Side-chain recognition between a minibinder and a PadR-family regulator

The surface covered by this binder lay on a PadR N-terminal domain-containing transcription regulator from Erysipelotrichaceae. Its helices presented tyrosine rings, a proline, a glycine and an aspartate, while the adjoining strands carried arginines, a lysine and a valine.

Target sequence: MPKKDHSKKNAFFKLELLVLSALRRQDYYGYEISGIIREHTHGMFDIKDGVLYPLLYRLEQSGYISSFTRTVRNRKRVYYHLESKGISYLDQLIVEYQSRISIIDEFIQWSKQGIEADQPK

Starting minibinder, 91 residues: GKVSQEQIEAFAELAGISVEEAKALLEKQSPEMLAYAQAFYAFALDMEVEPSKERIQKFKEELLKGMKESPVYSEELAELISKAFDRLLAQ

The two are predicted to dock like this:
């Protein structure tokens, strides 16, 4: 089989990095979270409901987010809120991601060493 | 584990079973299986606000597939969740 063009997640970060980042901006209901991520990542990440909702539950059980129901014009919506413990966790996830990217950049720079030395004079 | 009485009652209503049956089922689930039950509960609340038969059908397929791939898969829970999806789709 030829290699697929768009089937893989970025293996170098946890998906909660995106979810908690979205909730850092404001409270959203579940339907909105995947849409916000898709819009602001230019379609690169489109989190399926079957991945998103189990993740939201686990984040709530860990105390990183909370949920509450808000009624607007007789329609209930379940909103999610980023808690202070979740902010700390998100900051840790960002540092871990940035560290991993820095390590990869260092390796790429190492691989370029000697390229100019190999250039004809 | 840690399932609120409100969540037990909501699951019983969605699945069309008694509160006692829902409590017994949910309290014996592994943490992973309980996460799937709570995912369905939260999604069902969203579908009360933003109903979409297309999203319900797609979520059903995704959730049941994820459950079946788990080493701690509970067929009993999956069958009840599937019935609850079918009740949502029938509305």
């Amino acid at each position: 089989m030829p290699k697929k063009d768009h089937s893989k997640k970025n293996a170098f970060f946890k998906l909660e990095l995106l979810v908690l980042s979205a909730l850092r901006r404001q409270d959203y209901y579940g339907y909105e979270i995947s849409g916000i991520i898709r819009e602001h990542t230019h379609g690169m990440f489109d989190i399926k409901d079957g991945v998103l909702y189990p993740l939201l539950y686990r984040l709530e059980q860990s105390g990183y987010i909370s949920s509450f129901t808000r009624t607007v014009r007789n329609r209930k919506r379940v909103y999610y809120h980023l808690e202070s413990k979740g902010i700390s966790y998100l900051d840790q996830l960002i540092v871990e991601y940035q560290s991993r990217i820095s390590i990869i950049d260092e390796f790429i720079q190492w691989s370029k060493q000697g390229i100019e030395a190999d250039q004809p004079k | 584990g840690k399932v609120s009485q409100e969540q037990i009652e909501a699951f019983a209503e969605l699945a069309g079973i008694s509160v006692e049956e829902a409590k017994a089922l949910l309290e014996k689930q592994s943490p992973e299986m309980l996460a799937y039950a709570q995912a369905f509960y939260a999604f069902a609340l969203d579908m009360e606000v933003e109903p979409s038969k297309e999203r319900i059908q797609k979520f059903k397929e995704e959730l049941l597939k994820g459950m079946k791939e788990s080493p701690v898969y509970s067929e009993e829970l999956a069958e009840l969740i599937s019935k609850a999806f079918d009740r949502l789709l029938a509305q």

Every structure and binding outcome described here was computed, and none was measured. Each variant was compared with its parent, the best design up to that point, and all edited residues belonged to the binder.

The first variant had asparagine in place of Leu34 and threonine in place of Leu45, both in helix 3. Leu34 had grazed the target's Tyr57, and Leu45 its Lys76 and Val78. The computed call was that binding went down. No reliable bound arrangement emerged. Both replacements are more polar and less suited to a helix than leucine, so the binder's own fold may have suffered.

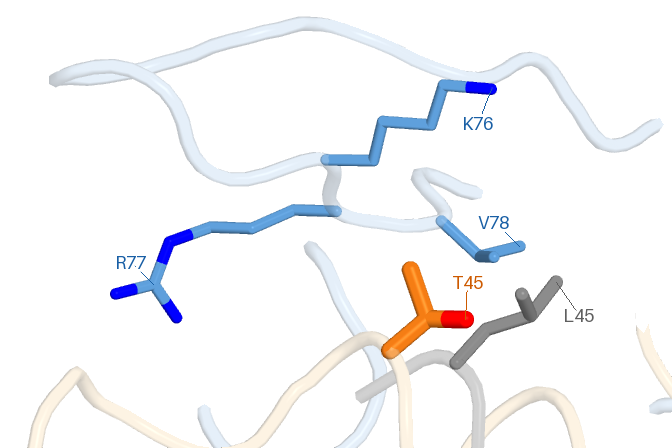
Threonine in place of Leu45 near target Lys76, Arg77 and Val78, with the old side chain gray, the new one orange and target residues blue. Dashes in these pictures mark polar contacts in a single prediction; only those that persist from model to model count as bonds in the text.

Next came alanine in place of Arg55 and histidine in place of Phe59, in helix 4. Arg55 had rested on target Tyr31 and formed a salt bridge with Asp49, while Phe59 had covered target Asp49, Gly50 and Tyr53. With these edits, the predicted association deteriorated sharply. The complex could not be modelled with confidence, perhaps because a charge pair and a nonpolar cover were lost together.

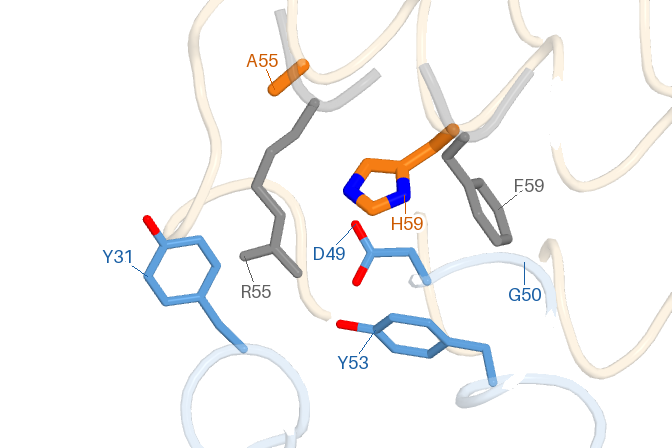
Alanine in place of Arg55 and histidine in place of Phe59, overlaid on the parent's pose by target Tyr31, Asp49 and Tyr53.

The third variant carried glutamine in place of Leu34, at the edge of target Tyr57, and tyrosine in place of Asp46, which had lain against target Tyr53 and hydrogen-bonded to it from helix 3. Provided both were present, the binder's hold was expected to loosen greatly. Its position became uncertain. A bulky ring plausibly could not fill the role of a short carboxylate.

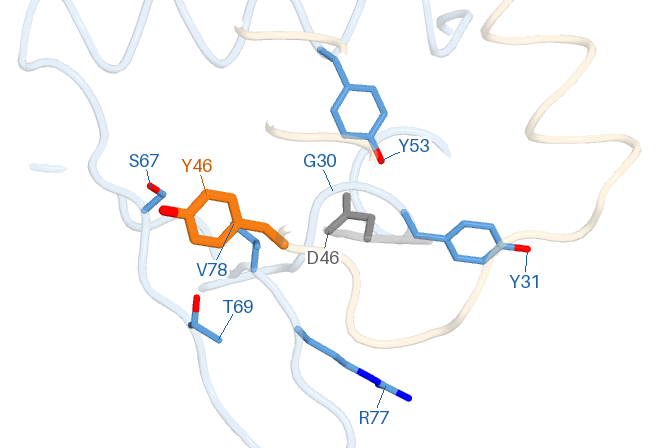
Tyrosine in place of Asp46, overlaid on the parent's pose among target Tyr31, Tyr53 and Arg77.

Tryptophan in place of Phe59 was paired with isoleucine in place of Leu63. The phenylalanine had sat over target Asp49, Gly50 and Tyr53, and the leucine, a turn along, had brushed target Gly50 and Pro54. According to the prediction, the pair made the binder worse at holding the target. No dependable contacts could be read, though either the larger ring or the β-branched isoleucine might have disturbed the seating of helix 4.

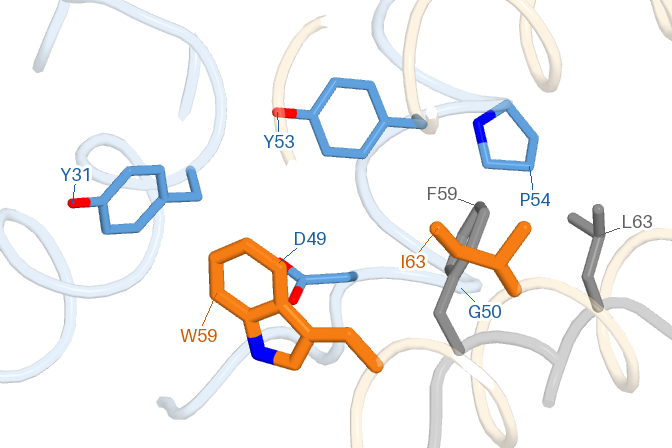
Tryptophan in place of Phe59 and isoleucine in place of Leu63, near target Gly50, Tyr53 and Pro54.

Another variant put tryptophan in place of Asp46, the hydrogen-bond partner of target Tyr53, and methionine in place of Arg55, the charge partner of target Asp49. If these were built in, the target was predicted to find the binder a much looser partner. The model gave no trustworthy placement. Neither hydrophobic replacement could reproduce the original polar bond, which may account for the loss.

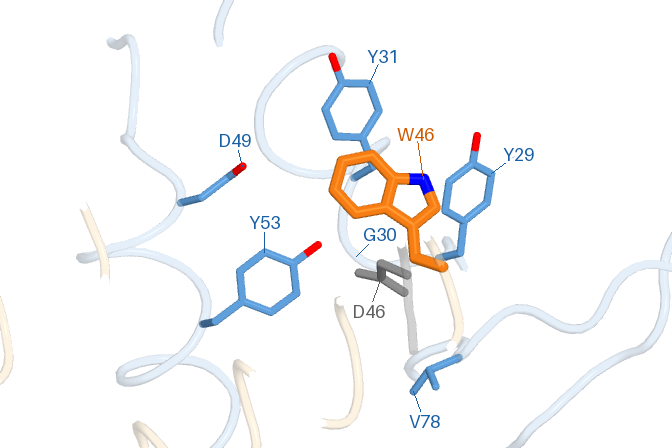
Tryptophan in place of Asp46, with target Tyr29, Tyr31 and Tyr53.

Tyrosine in place of Asp46 returned, now with isoleucine in place of Gln38. The old residues had leaned on target Tyr53 and Tyr57, respectively. The predicted verdict was that binding fell steeply. Again the binder had no settled position. Every variant with an aromatic residue at position 46 had fared badly, suggesting a need for the small acid, although that edit was never made alone.

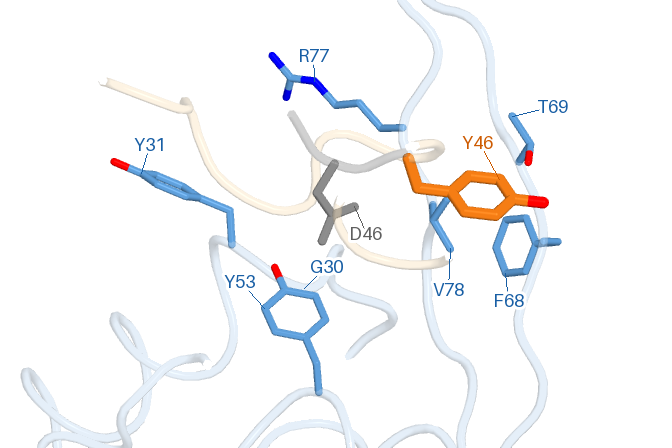
Tyrosine in place of Asp46, superimposed on the parent's pose near target Tyr31, Tyr53 and Val78.

The seventh variant combined methionine in place of Arg55 with histidine in place of Phe59, residues that between them had covered target Tyr31, Asp49, Gly50 and Tyr53. With this pair, the modelled association seemed to deteriorate badly. No convincing complex formed, so a long neutral chain at position 55 apparently served no better than alanine had beside the histidine.

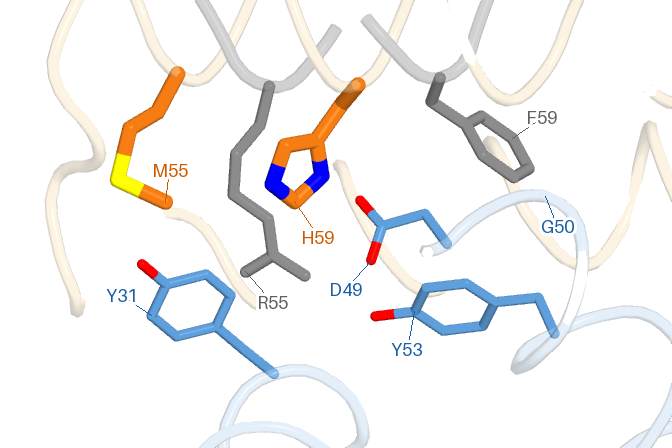
Methionine in place of Arg55 and histidine in place of Phe59, by target Tyr31, Asp49 and Tyr53.

Histidine in place of Phe59 was then joined by phenylalanine in place of Ala39. Both old residues had touched target Tyr53, and the alanine, in helix 3, also met Pro54. Provided the two came together, the hold was predicted to stay about the same, and the parent was retained. His59 kept only target Asp49, while Phe39 spread across target Tyr53, Pro54 and Tyr57. Binder Asp46 gained a hydrogen bond to the backbone of target Gly30, and binder Lys58 approached the like-charged target Lys48. The new ring may have repaid the packing lost at position 59.

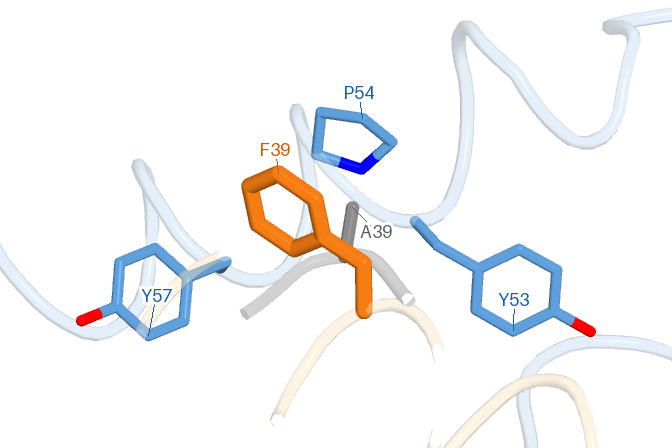
Phenylalanine in place of Ala39, with target Tyr53, Pro54 and Tyr57.

Alanine in place of Glu50 accompanied aspartate in place of Arg55. From a loop, Glu50 had hydrogen-bonded to target Tyr29, touched Tyr31 and paired with Arg77, while Arg55 had paired with target Asp49. According to the prediction, the binder became far worse at holding the target. Its placement was unresolved. The edits removed both charge pairs and probably set one acid against another.

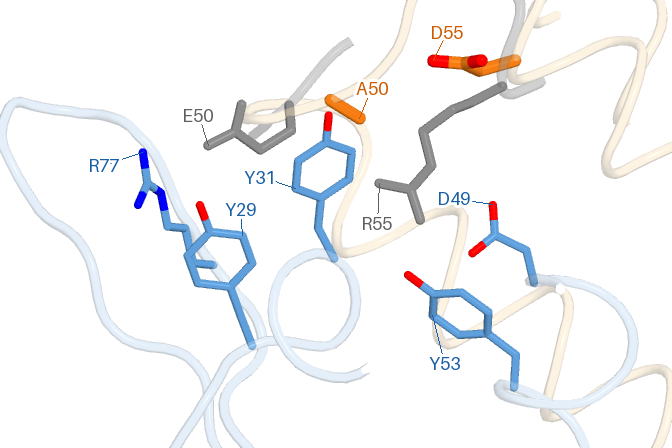
Alanine in place of Glu50 and aspartate in place of Arg55, overlaid on the parent's pose by target Tyr29, Asp49 and Arg77.

The tenth variant had aspartate in place of Ala39 and glutamate in place of Ala42. Both methyl groups had rested on target Tyr53, the first also on Pro54. If given these acids, the binder was expected to be a far looser partner. No credible docking resulted, plausibly because burying carboxylates against rings strips them of water with little in return.

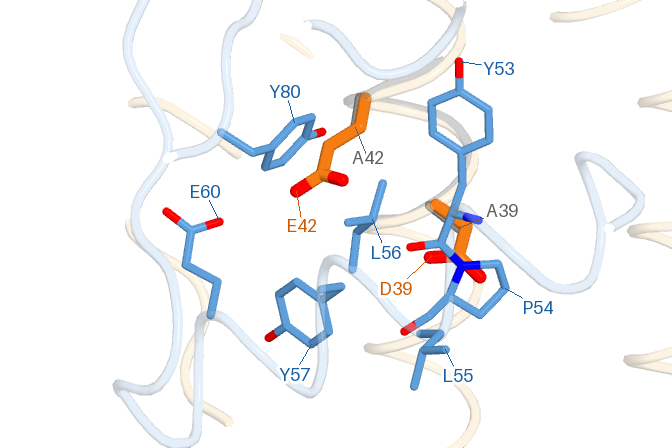
Aspartate in place of Ala39 and glutamate in place of Ala42, overlaid on the parent's pose near target Tyr53, Pro54 and Glu60.

Isoleucine in place of Phe43 came with lysine in place of Phe59. These rings, from helices 3 and 4, had both pressed against target Asp49 and Tyr53. The computed call was a large drop in binding. The new contacts could not be established, but losing both rings likely dismantled the nonpolar cover around that tyrosine.

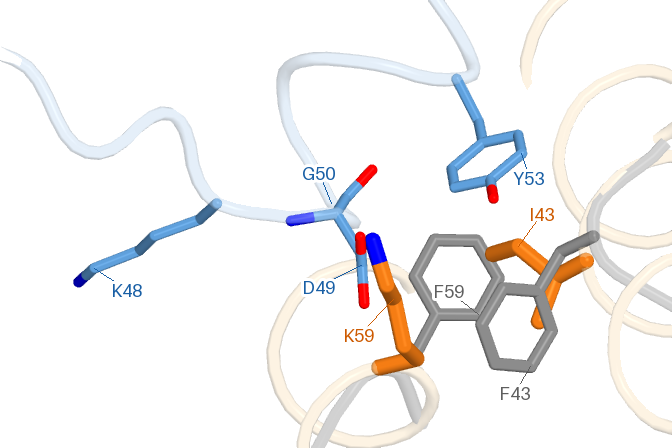
Isoleucine in place of Phe43 and lysine in place of Phe59, overlaid on the parent's pose by target Lys48, Asp49 and Tyr53.

Serine in place of Ala35, which had touched target Tyr57, was tried with asparagine in place of Ser52, a loop residue without lasting target contact. With these edits, the predicted association seemed to hold, and the parent stayed. Ser35 still met the tyrosine, and binder Asp46 gained a salt bridge to target Arg77. Serine was presumably small enough to fit as alanine had.

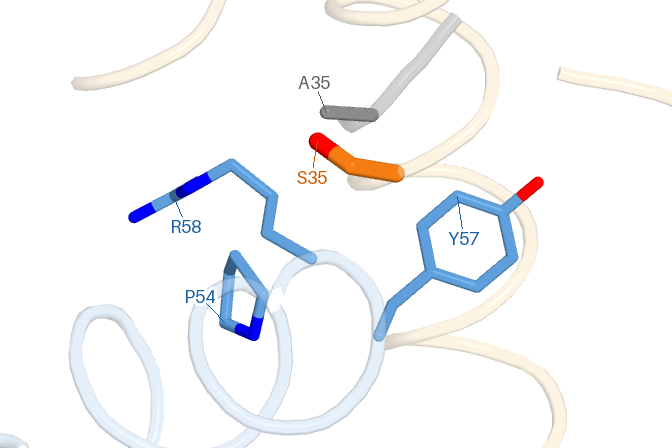
Serine in place of Ala35, near target Pro54, Tyr57 and Arg58.

Next were isoleucine in place of Lys2, which had skimmed target Tyr57 and Gln61, and proline in place of Arg55, the partner of target Tyr31 and Asp49. Provided both were present, the hold was expected to remain much as before, and the parent was kept. Neither new residue made steady contact with the target. The contacts did not explain this tolerance, which cautioned against blaming the earlier losses on Arg55 alone.

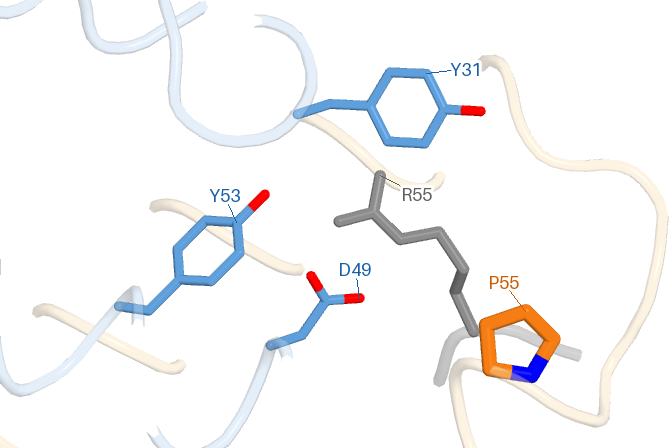
Proline in place of Arg55, with target Tyr31, Asp49 and Tyr53.

The fourteenth variant put glycine in place of Ala39, which had lain on target Tyr53 and Pro54, and alanine in place of Val49, which had lain on target Arg75 and Arg77. According to the prediction, these made the binder far better at holding the target, and it became the parent. Gly39 only brushed its former partners, Ala49 kept both arginines, and binder Arg55 gained a hydrogen bond to target Tyr31. Less bulk may have let helix 3 settle more favorably, though neither edit could be credited alone.

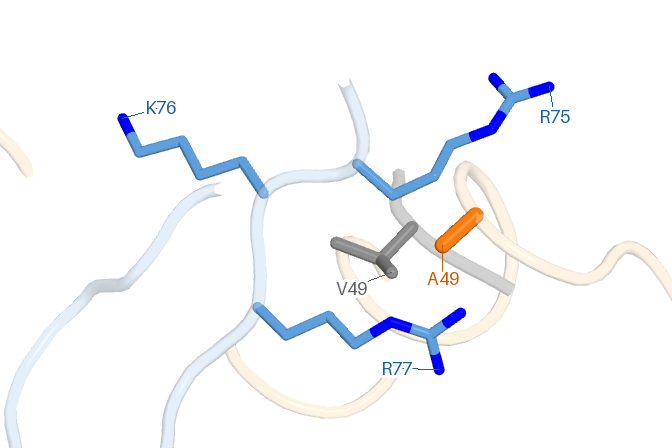
Alanine in place of Val49, beside target Arg75, Lys76 and Arg77.

This parent received aspartate in place of Ala10, a helix 1 residue with no stable target contact, and methionine in place of Gln38, which had rested on target Tyr57. If these were added, the target was predicted to find a much tighter partner, and both were carried forward. Asp10 formed a salt bridge with target Lys76, and Met38 lay on the tyrosine. Binder Glu6 and Arg55 gained hydrogen bonds to target Thr69 and Ser34, respectively. The added charge pair, a less polar neighbor for the ring, or both could have been responsible.

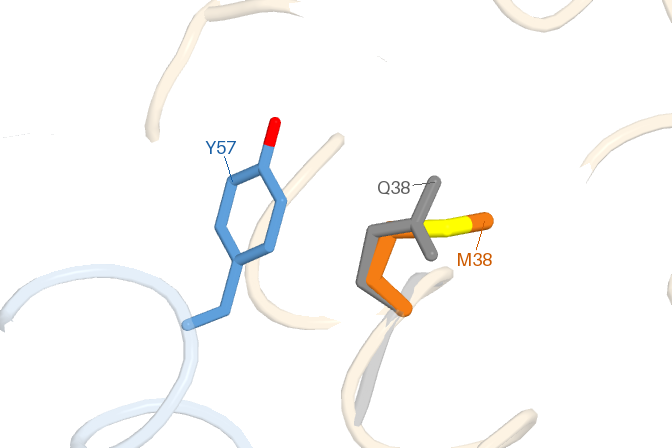
Methionine in place of Gln38, beside target Tyr57.

Alanine in place of Gly39 was then combined with glutamine in place of Ala42. The glycine had grazed target Tyr53 and Pro54, and Ala42 had fitted against target Tyr53 and Val78. The predicted verdict was that binding went far down. Ala39 regained its packing, and Gln42 kept target Tyr53 and hydrogen-bonded to Tyr80, but binder Glu6, Ala35 and Tyr41 lost their contacts with target Thr69, Pro54 and Val78, respectively. Despite other new contacts, the extra bulk seemed to have shifted helix 3 unfavorably.

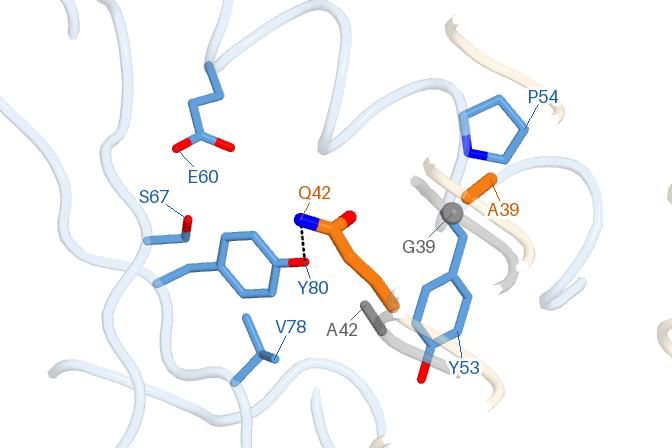
Alanine in place of Gly39 and glutamine in place of Ala42, among target Tyr53, Pro54, Val78 and Tyr80.

Another variant had arginine in place of Tyr41, which had leaned on target Val78, and leucine in place of Glu48, whose backbone had hydrogen-bonded to target Arg75. With these edits, the modelled association improved, giving a new parent. Arg41 lightly touched target Thr69 and Val78, and Leu48 just reached Arg75. Binder Leu45 and Arg55 lost packing against target Arg77 and Asp49, respectively. These thinner contacts offered no explanation for the gain.

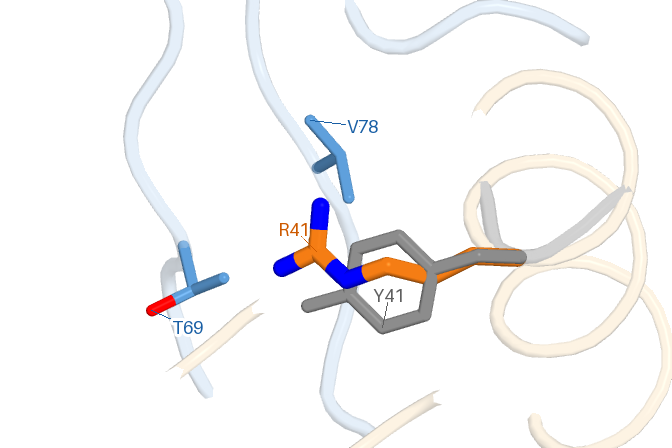
Arginine in place of Tyr41, near target Thr69 and Val78.

Isoleucine in place of Lys2 was then paired with lysine in place of Gly39. The backbone of Lys2 had hydrogen-bonded to target Tyr57, and the glycine had skimmed target Tyr53 and Pro54. Provided both were present, the hold was predicted to loosen. Ile2 made no lasting contact, and Lys39 stretched over target Tyr53, Pro54 and Tyr57. Binder Leu34 lost target Tyr57, and binder Ala35 and Tyr36 lost Pro54, as though the long, charged chain had displaced its neighbors.

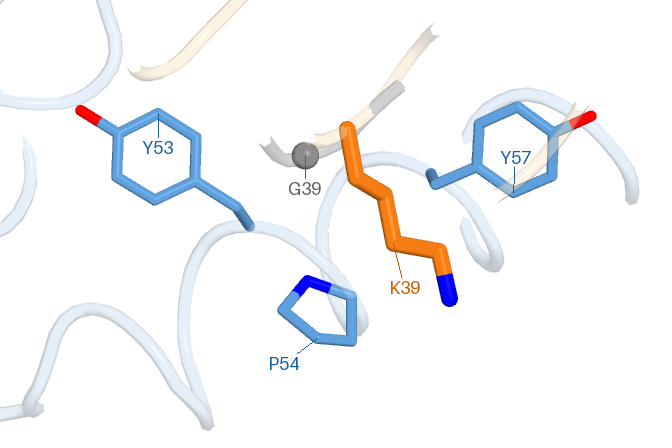
Lysine in place of Gly39, with target Tyr53, Pro54 and Tyr57.

The best design overall was therefore the seventeenth variant, predicted to bind far better than the start, with a confidently modelled interface. It carried Asp10, Met38, Gly39, Arg41, Leu48 and Ala49.

Final sequence: GKVSQEQIEDFAELAGISVEEAKALLEKQSPEMLAYAMGFRAFALDMLAEPSKERIQKFKEELLKGMKESPVYSEELAELISKAFDRLLAQ

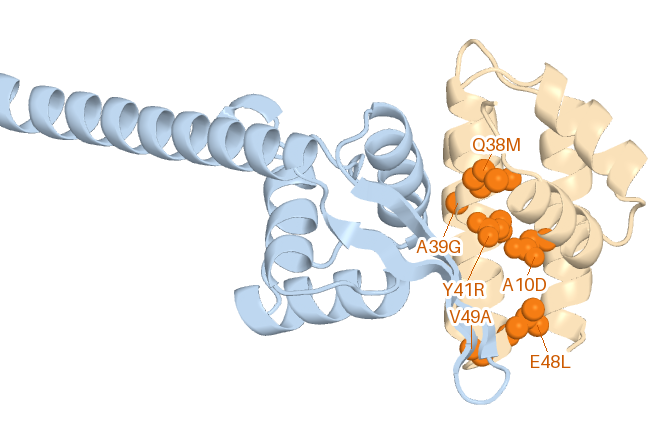
The whole final complex, with the target pale blue, the binder pale orange and side chains that differ from the start as orange spheres.

The predictions favored a binder built around the target's Tyr53, with phenylalanines at binder positions 43 and 59, a small alanine at 42 and a hydrogen-bonding aspartate at 46. Binder Leu34, Met38 and a small residue at 35 suited the target's Tyr57. The best designs paired glycine at 39 with alanine at 49, although phenylalanine at 39 was tolerated alongside histidine at 59. Around this core the charges were complementary: binder Glu6 and Asp10 faced target Lys76, binder Asp46 and Glu50 faced target Arg77, and binder Arg55, dispensable in one variant, faced target Asp49.

Since the edits came in pairs, the warnings about single positions remained inferences. The predictions disfavored aromatic bulk at 46, charge at 39, longer polar chains at 42, polar replacements for the leucines at 34 and 45, and the loss of Arg55 together with Asp46, Glu50 or Phe59. Additional contacts did not reliably improve predicted binding, especially where they came at the expense of a neighbor's packing.